Reshaping a nanobody against a tail assembly chaperone

The target is a tail assembly chaperone from Sphingomonadales, or possibly one domain of it. The site is largely helical, with nonpolar patches of alanine, valine and leucine among charged side chains, most of them positive. The binder is a nanobody of 117 residues. All structures and binding changes here are computed predictions, not measurements.

Target sequence: MDIGNLGKKIDLNPGTWIEDVPDMEGVRFLVRSTNFKPFKIASAGLARRSGKKLRTDAGVVNFAVTMGSALAEHILLDWDGVTENGKPLKYDAKKALALLTADDDFGIGDAYRRAVEWAGDQVAERIAETAEEAAGN

Starting nanobody: QVQLQESGGGLVQAGGSLRLSCKASGIIFSEYIMTWYRQAPGKERELVALITSQGLESTVDSVKGRFTISRDNVQNTVYLEMNNLKPEDTAVYYCNALDTEDFDDYWGQGTQVTVSS

Modelled complex:
């Protein structure tokens, strides 16, 4: 048995397919909720780190690296409908990391970071709605 | 106390190869994203390559196919293998360790790479 397949077999956070991504017709993402604890911890750390960077000039790891890697590691699991040079781009974790960490001003990396985060927020919203319905019983 | 120590820089002719190392102490190395940056004279510091705590790696387009990042979690070391070096690769190369949980980061002091034509 392949260890990679075994790891995927026991993944207790398999994600949800999110469609109708704004400004990305035909694209859907398989994403975890943005309330997934490893991502929540990373997001809180990013806010604290931003304050520390304002106090020091020691060096700055840019937002694309920090947020992009957090999204690639914890949120984005698969995609469908993504294209490169007009051709379908099959999901690949290294390609997703490269895309989500691309440091471009209002470029495709920024668009994908926003879209993946938005998609994860949709999952979080669905989970919250389900929990409220159950508690109302 | 966190310390990052780069090594392996030097002078090399165009087309040559170098292997940079960055040894970390004072951190739980396997929990960090390791990144190589470089800064050429008169230019801003730029991302070169990164490797996640889970071993996924990425390199920027300008070095893709020529540079490879890797990590050894037993030796607490990240590497940058640089092949087919070009004069435009001349820079000070910096190692960065970024905590995946709170995004605190640490920088090494840098190592000079000089590629002569």
């Amino acid at each position: 048995m392949d260890i990679g397949n075994l790891g995927k077999k026991i993944d207790l956070n398999p994600g949800t397919w999110i469609e109708d991504v704004p400004d990305m017709e035909g694209v859907r993402f398989l994403v975890r909720s943005t309330n997934f604890k490893p991502f929540k911890i990373a997001s809180a750390g990013l806010a604290r780190r931003s304050g520390k960077k304002l106090r020091t000039d020691a060096g700055v790891v840019n937002f694309a690296v920090t947020m992009g890697s957090a999204l690639a590691e914890h949120i984005l699991l698969d995609w469908d409908g993504v294209t490169e040079n007009g051709k379908p781009l099959k999901y690949d974790a290294k390609k997703a990391l490269a895309l989500l960490t691309a440091d471009d001003d209002f470029g495709i990396g920024d668009a994908y970071r926003r879209a993946v985060e938005w998609a994860g927020d949709q999952v979080a919203e669905r989970i919250a709605e389900t929990a409220e319905e159950a508690a109302g019983n | 106390q966190v310390q990052l120590q780069e090594s392996g820089g030097g002078l090399v002719q165009a087309g040559g190869s170098l292997r940079l190392s960055c040894k970390a102490s004072g951190i739980i190395f396997s929990e960090y994203i390791m990144t190589w940056y470089r800064q050429a004279p008169g230019k801003e510091r730029e991302l070169v390559a990164l490797i996640t705590s889970q071993g996924l790696e990425s390199t920027v387009d300008s070095v893709k196919g020529r540079f490879t990042i890797s990590r050894d979690n037993v030796q607490n070391t990240v590497y940058l293998e640089m092949n087919n070096l070009k004069p435009e690769d001349t820079a000070v190369y910096y190692c960065n360790a970024l905590d995946t949980e709170d995004f605190d980061d640490y920088w090494g002091q840098g190592t000079q790479v000089t590629v002569s034509s």

Residues are numbered sequentially along each chain, not by an antibody scheme. At the start, the nanobody's CDR2 loop lies against target Glu73 and the stretch from Ala93 to Thr101, while its CDR3 loop sits around target Leu46, Arg49 and Thr66. Each step mutates the best design so far, called the baseline, and is judged against it.

Step 1 is Phe103Leu, in CDR3, and incorporating it is predicted to boost affinity. The phenylalanine rests against target Ala42, Leu46, Arg49, Thr66 and Ala70, with a backbone hydrogen bond to Arg49. The leucine keeps target Leu46, Arg49 and Thr66 as neighbors and adds Gly45 and Val61. The whole nanobody also shifts, so that its Ile33 takes over from Leu47 and Leu50 on target Val65, and its Asp105 loses a salt bridge to target Arg49. A smaller nonpolar side chain may let the binder settle better against the helices. Leu103 joins the baseline.

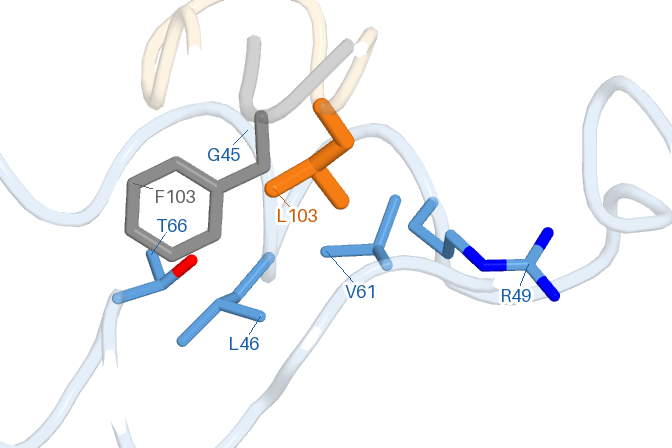
Phe103Leu beside target Gly45, Leu46, Arg49, Val61 and Thr66, with the old binder laid onto the new pose, the old side chain gray, the new one orange and target residues blue. In every panel, a dashed line is a polar contact in that particular model; only those that persist from model to model count as bonds in the text.

Step 2 introduces Thr52Arg and Gln54Arg in CDR2, and the predicted verdict for binding is severe impairment. In the baseline, Thr52 hydrogen-bonds to target Glu73 and touches target Leu97, while Gln54 leans on the same glutamate. The variant cannot be placed reliably on the target. Arginines might seem natural partners for a glutamate, but two such long side chains may not fit here. The baseline stands.

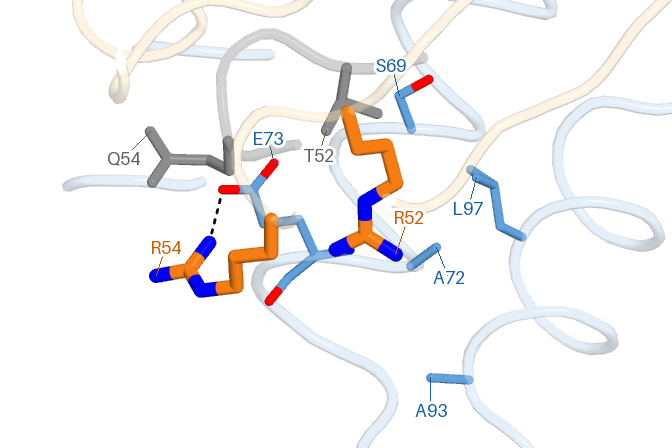
Thr52Arg and Gln54Arg with target Ser69, Ala72, Glu73, Ala93 and Leu97.

In step 3, think of Glu57Asp as a predicted upgrade to binding. Both versions of this CDR2 residue lie against target Lys94 and form a salt bridge with it, so the contacts do not explain the gain. One possibility is that the shorter aspartate gives up less freedom of motion when it pairs with the lysine. Asp57 is carried forward.

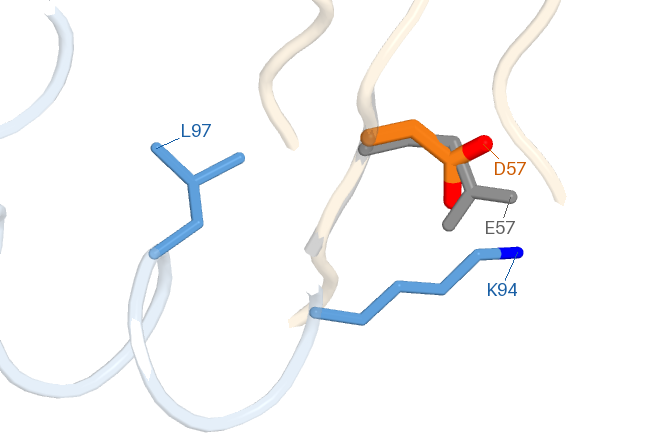
Glu57Asp with target Lys94 and Leu97.

Step 4 is Asp104Asn, in CDR3: essentially no predicted change from the baseline. Either side chain only grazes target Arg49, which may be why removing the charge matters so little. Nearby, binder Asp102 loses a salt bridge to target Arg48 without evident cost. The mutation is not kept.

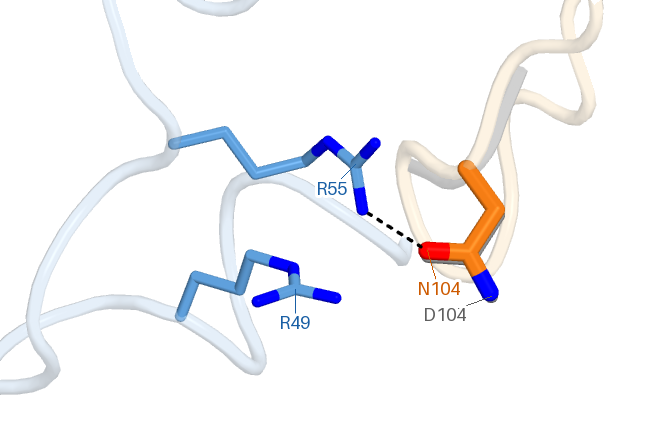
Asp104Asn with target Arg49 and Arg55.

In step 5, the Asp105Thr variant is predicted to perform on par with the baseline. The CDR3 aspartate hydrogen-bonds to target Asn62, whereas the threonine hardly reaches it. That bond seems to be worth little here, as is common when water can satisfy the same polar groups. Asp105 stays.

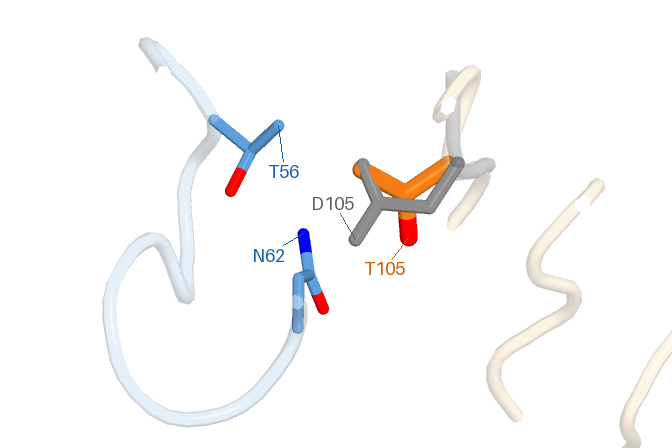
Asp105Thr with target Thr56 and Asn62.

Step 6 combines Ser58Thr in CDR2 with Thr100Pro in CDR3, giving what is modelled as a stronger binder. Ser58 touches target Leu97 and Ala98. Threonine keeps both contacts, and also rests against target Lys94 and hydrogen-bonds to its backbone. Pro100 gives up the hydrogen bonds that Thr100 makes to the backbone of target Ala42 and Gly45, and only brushes target Thr66.

Elsewhere, binder Leu50 regains target Val65, binder Leu103 gains a backbone hydrogen bond to target Asn62, and binder Asp102 loses its salt bridge to target Arg48. A closer CDR2 fit, a stiffer CDR3 or both could be responsible. The two mutations enter the baseline together.

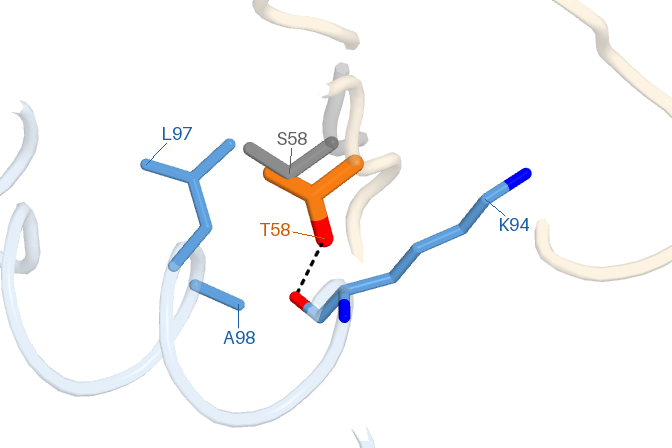
Ser58Thr with target Lys94, Leu97 and Ala98.

In step 7, incorporating Thr52Ser and Pro100Val is expected to reduce affinity sharply. No dependable bound arrangement emerges. Serine retains the hydroxyl that Thr52 offers target Glu73, but lacks a methyl group that may help it fit against target Leu97. Pro100 has little contact to lose, so any effect of valine may come through loop shape. Either mutation could be at fault, and both are dropped.

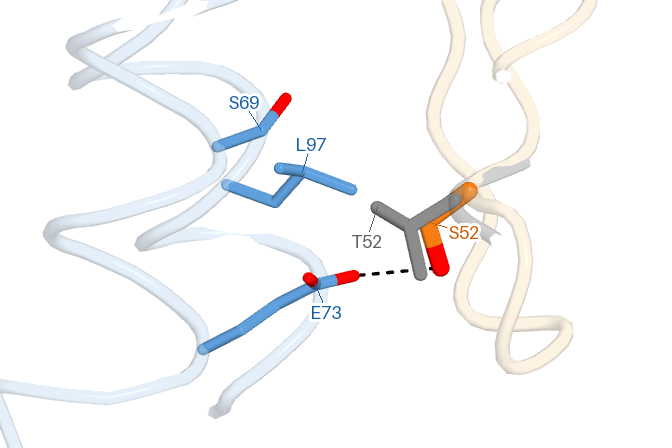
Thr52Ser with target Ser69, Glu73 and Leu97.

If Leu56Asp and Asp57Trp are introduced, as in step 8, the computed verdict is a large loss of binding. In the baseline CDR2, Leu56 covers target Ala93 and Leu97, and Asp57 pairs with target Lys94. The variant has no trustworthy placement, but chemistry suggests two problems: a charge lands on a nonpolar patch, and a bulky neutral ring replaces the lysine's partner. Neither mutation is kept.

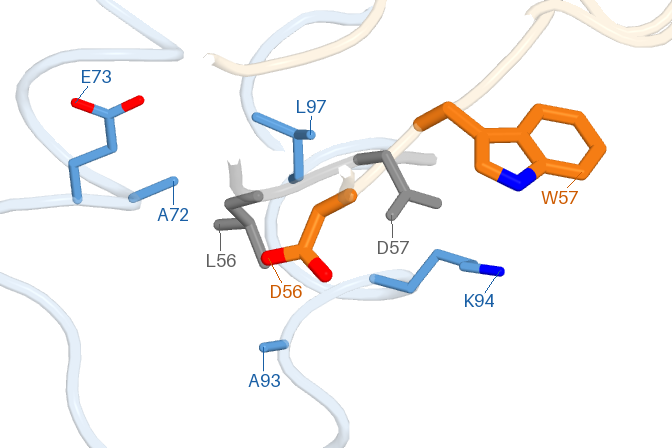
Leu56Asp and Asp57Trp with target Ala72, Glu73, Ala93, Lys94 and Leu97.

For step 9, think of Asp104Ile with Asp105Gly as a major downgrade to predicted binding. In the current baseline, Asp104 forms a salt bridge with target Lys53, which isoleucine trades for contact with target Arg55. Asp105 is in faint contact with target Asn62, and glycine holds no steady contact at all. Binder Leu103 picks up target Thr66, but the lost charge pair or a floppier CDR3 may outweigh that. The baseline is unchanged.

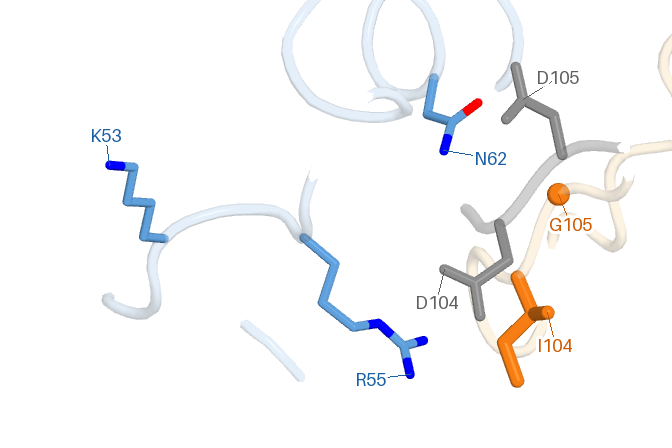
Asp104Ile and Asp105Gly with target Lys53, Arg55 and Asn62.

Step 10 is Thr58Ile with Leu103His: a steep predicted regression from the baseline. The variant's position on the target is too uncertain to yield contacts. Isoleucine lacks the hydroxyl that Thr58 can offer the backbone of target Lys94. Histidine puts a polar ring where Leu103 now nestles among target Leu46, Lys53, Asn62 and Phe63. Both are plausible causes, and both are discarded.

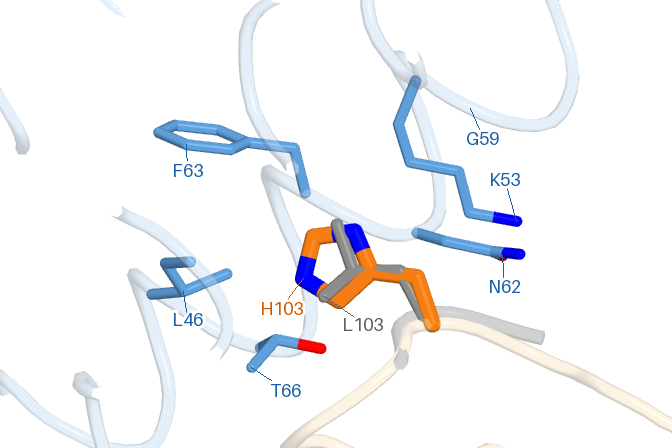
Leu103His, laid onto the earlier design's pose, with target Leu46, Lys53, Gly59, Asn62, Phe63 and Thr66.

In step 11, the variant carrying Leu56Phe and Glu101Arg is predicted to perform far worse than the baseline. It finds no convincing way to sit on the target. Phenylalanine may be too large for the place Leu56 occupies on target Ala93 and Leu97. In CDR3, Glu101 only skims target Ile41, Gly45, Arg48 and Arg49, but reversing its charge beside two arginines could bring repulsion. The baseline holds.

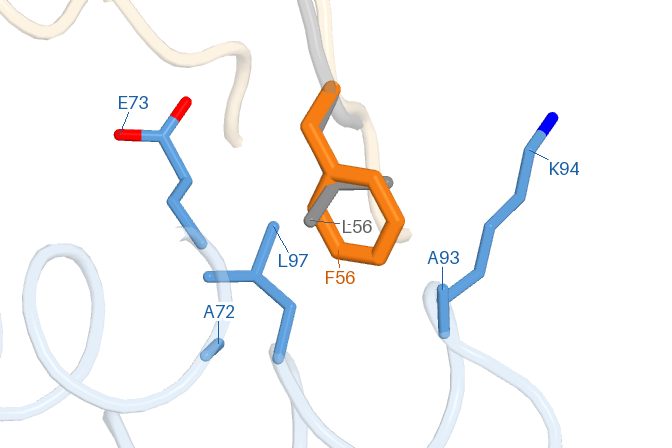
Leu56Phe, laid onto the earlier design's pose, with target Ala72, Glu73, Ala93, Lys94 and Leu97.

Step 12 pairs Leu50His with Gln54Ser in CDR2, giving what is modelled as a weaker binder. Leu50 lies against target Val65, Leu97 and Thr101. Histidine loses the valine, keeps the other two and hydrogen-bonds to the threonine. Ser54 forms a hydrogen bond to target Glu73, on which Gln54 simply rests, and binder Leu103 gains target Thr66. The new hydrogen bonds apparently fail to repay the lost packing, perhaps because polar groups must shed water to form them. The pair is set aside.

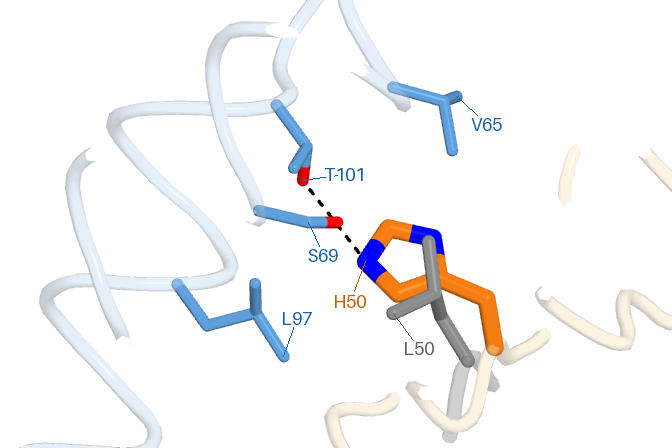
Leu50His with target Val65, Ser69, Leu97 and Thr101.

In step 13, incorporating Leu103Pro is predicted to reduce affinity greatly. The leucine's packing against target Leu46, Lys53, Asn62 and Phe63 disappears, along with its backbone hydrogen bond to Asn62. Proline makes only a backbone hydrogen bond to target Arg49. Binder Pro100 gains target Ala42, while binder Asp57 loses its packing against target Lys94. This single mutation shows that the position matters, probably because proline cannot fill the same space and also constrains the backbone. Leu103 stays.

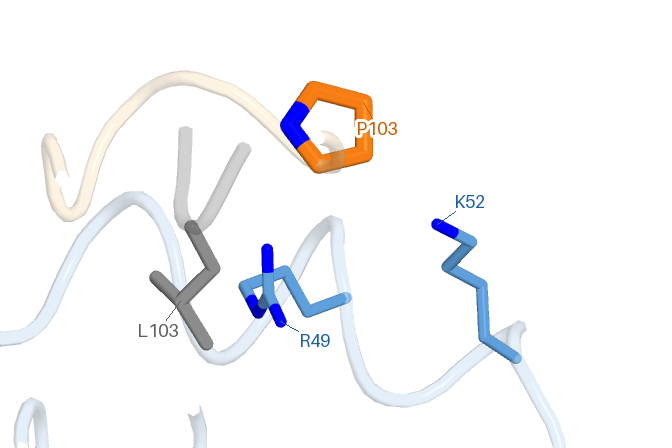
Leu103Pro with target Arg49 and Lys52, the old binder laid onto the new pose.

Step 14 introduces Asp102Ser and Asp105Ser in CDR3, and the predicted verdict for binding is improvement. Both aspartates make only glancing contacts, Asp102 with target Arg49 and Lys53, and Asp105 with target Asn62. Ser102 makes a backbone hydrogen bond to target Arg49, Ser105 hydrogen-bonds to target Asn62, and binder Leu103 gains target Thr66. Small neutral residues may seat the loop better than charges without a firm partner, though the two contributions cannot be separated. Both serines join the baseline.

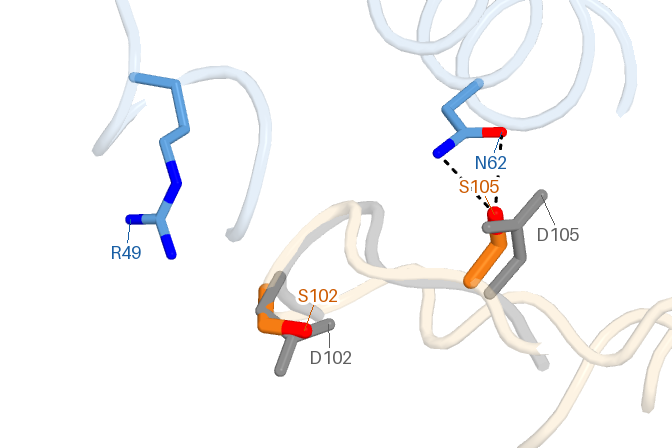
Asp102Ser and Asp105Ser with target Arg49 and Asn62.

In step 15, think of Thr58Ile with Leu103Tyr as a large predicted downgrade. Ile58 still touches target Lys94, Leu97 and Ala98, but the hydrogen bond to the lysine's backbone is gone. Tyr103 keeps target Leu46, Arg49 and Thr66 and adds Gly45, yet loses the backbone hydrogen bond to target Asn62. Among other adjustments, binder Leu98 moves from target Asn62 to Thr66, and binder Asp61 loses a salt bridge to target Lys95. The missing bonds or the ring's bulk may be to blame. Neither mutation is adopted.

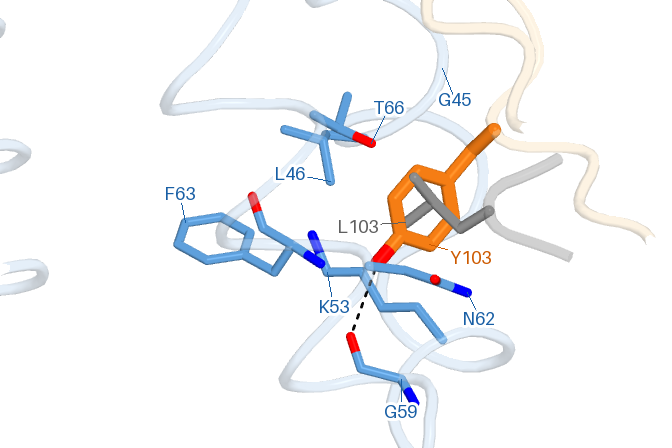
Leu103Tyr with target Gly45, Leu46, Lys53, Gly59, Asn62, Phe63 and Thr66.

Step 16 is Leu56Ile with Leu103Lys: a severe regression from the baseline in predicted binding. No reliable complex emerges. Isoleucine branches closer to the backbone than Leu56 and may fit less well on target Ala93 and Leu97. Lysine brings a positive charge to the spot where Leu103 meets target Leu46, Arg49 and Thr66, which is probably unfavorable so near an arginine. The baseline is retained.

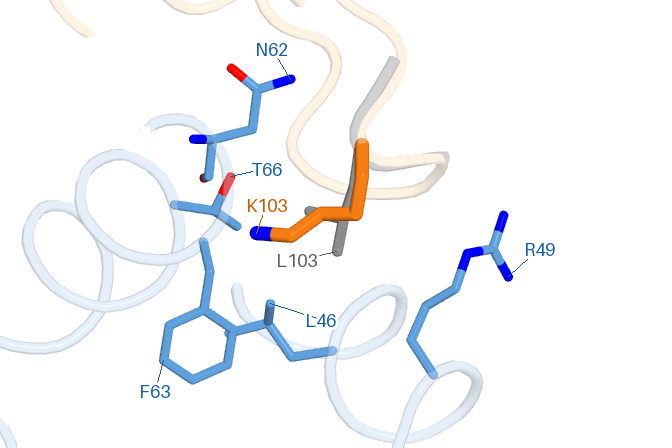
Leu103Lys, laid onto the earlier design's pose, with target Leu46, Arg49, Asn62, Phe63 and Thr66.

The best design is the baseline from step 14, carrying Glu57Asp, Ser58Thr, Thr100Pro, Asp102Ser, Phe103Leu and Asp105Ser. It is predicted to bind far better than the starting nanobody, and its interface is modelled with confidence.

Final nanobody: QVQLQESGGGLVQAGGSLRLSCKASGIIFSEYIMTWYRQAPGKERELVALITSQGLDTTVDSVKGRFTISRDNVQNTVYLEMNNLKPEDTAVYYCNALDPESLDSYWGQGTQVTVSS

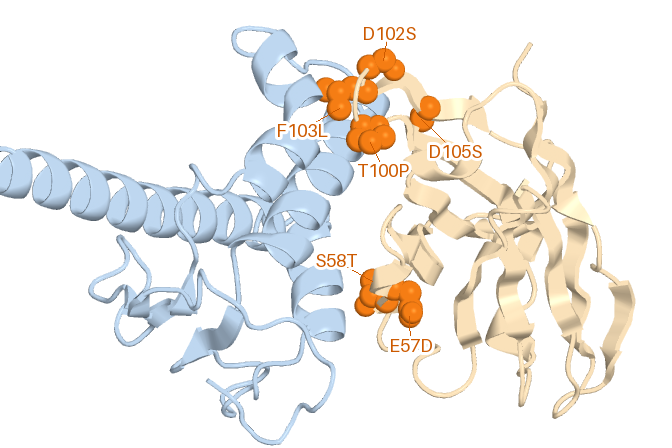
The whole final complex, with the target pale blue, the binder pale orange and the side chains that differ from the start shown as orange spheres.

Against this target, the predictions favor a closely fitted CDR2 with side chains of modest size. Binder Leu50 and Leu56 cover the mostly nonpolar surface of target Val65, Ala93, Leu97 and Thr101, helped by Ile33 from CDR1. Binder Thr52 and Thr58 each combine packing with a hydrogen bond, to target Glu73 and the backbone of target Lys94 respectively. An acid at binder position 57 pairs with that lysine, and aspartate is preferred to glutamate.

In CDR3, the predictions favor leucine at position 103, set against target Leu46, Arg49 and Thr66, where it outperforms both phenylalanine and proline in single substitutions. Around it, binder Glu101 pairs with target Arg48, and binder Leu98 rests on target Asn62 and Val65. Proline at 100 and serines at 102 and 105 also belong to the favored loop, though each arrives as half of a double mutation.

The predictions argue against proline at 103 and, less specifically because the evidence comes from paired mutations, against polar rings or a positive charge there. With the same caution, they discourage adding bulk to CDR2, making its leucines polar, removing the hydroxyl at 58, reversing the charge at 101, or combining isoleucine at 104 with glycine at 105. Overall, they favor compact side chains that preserve nonpolar packing, with acids placed where they have a definite partner.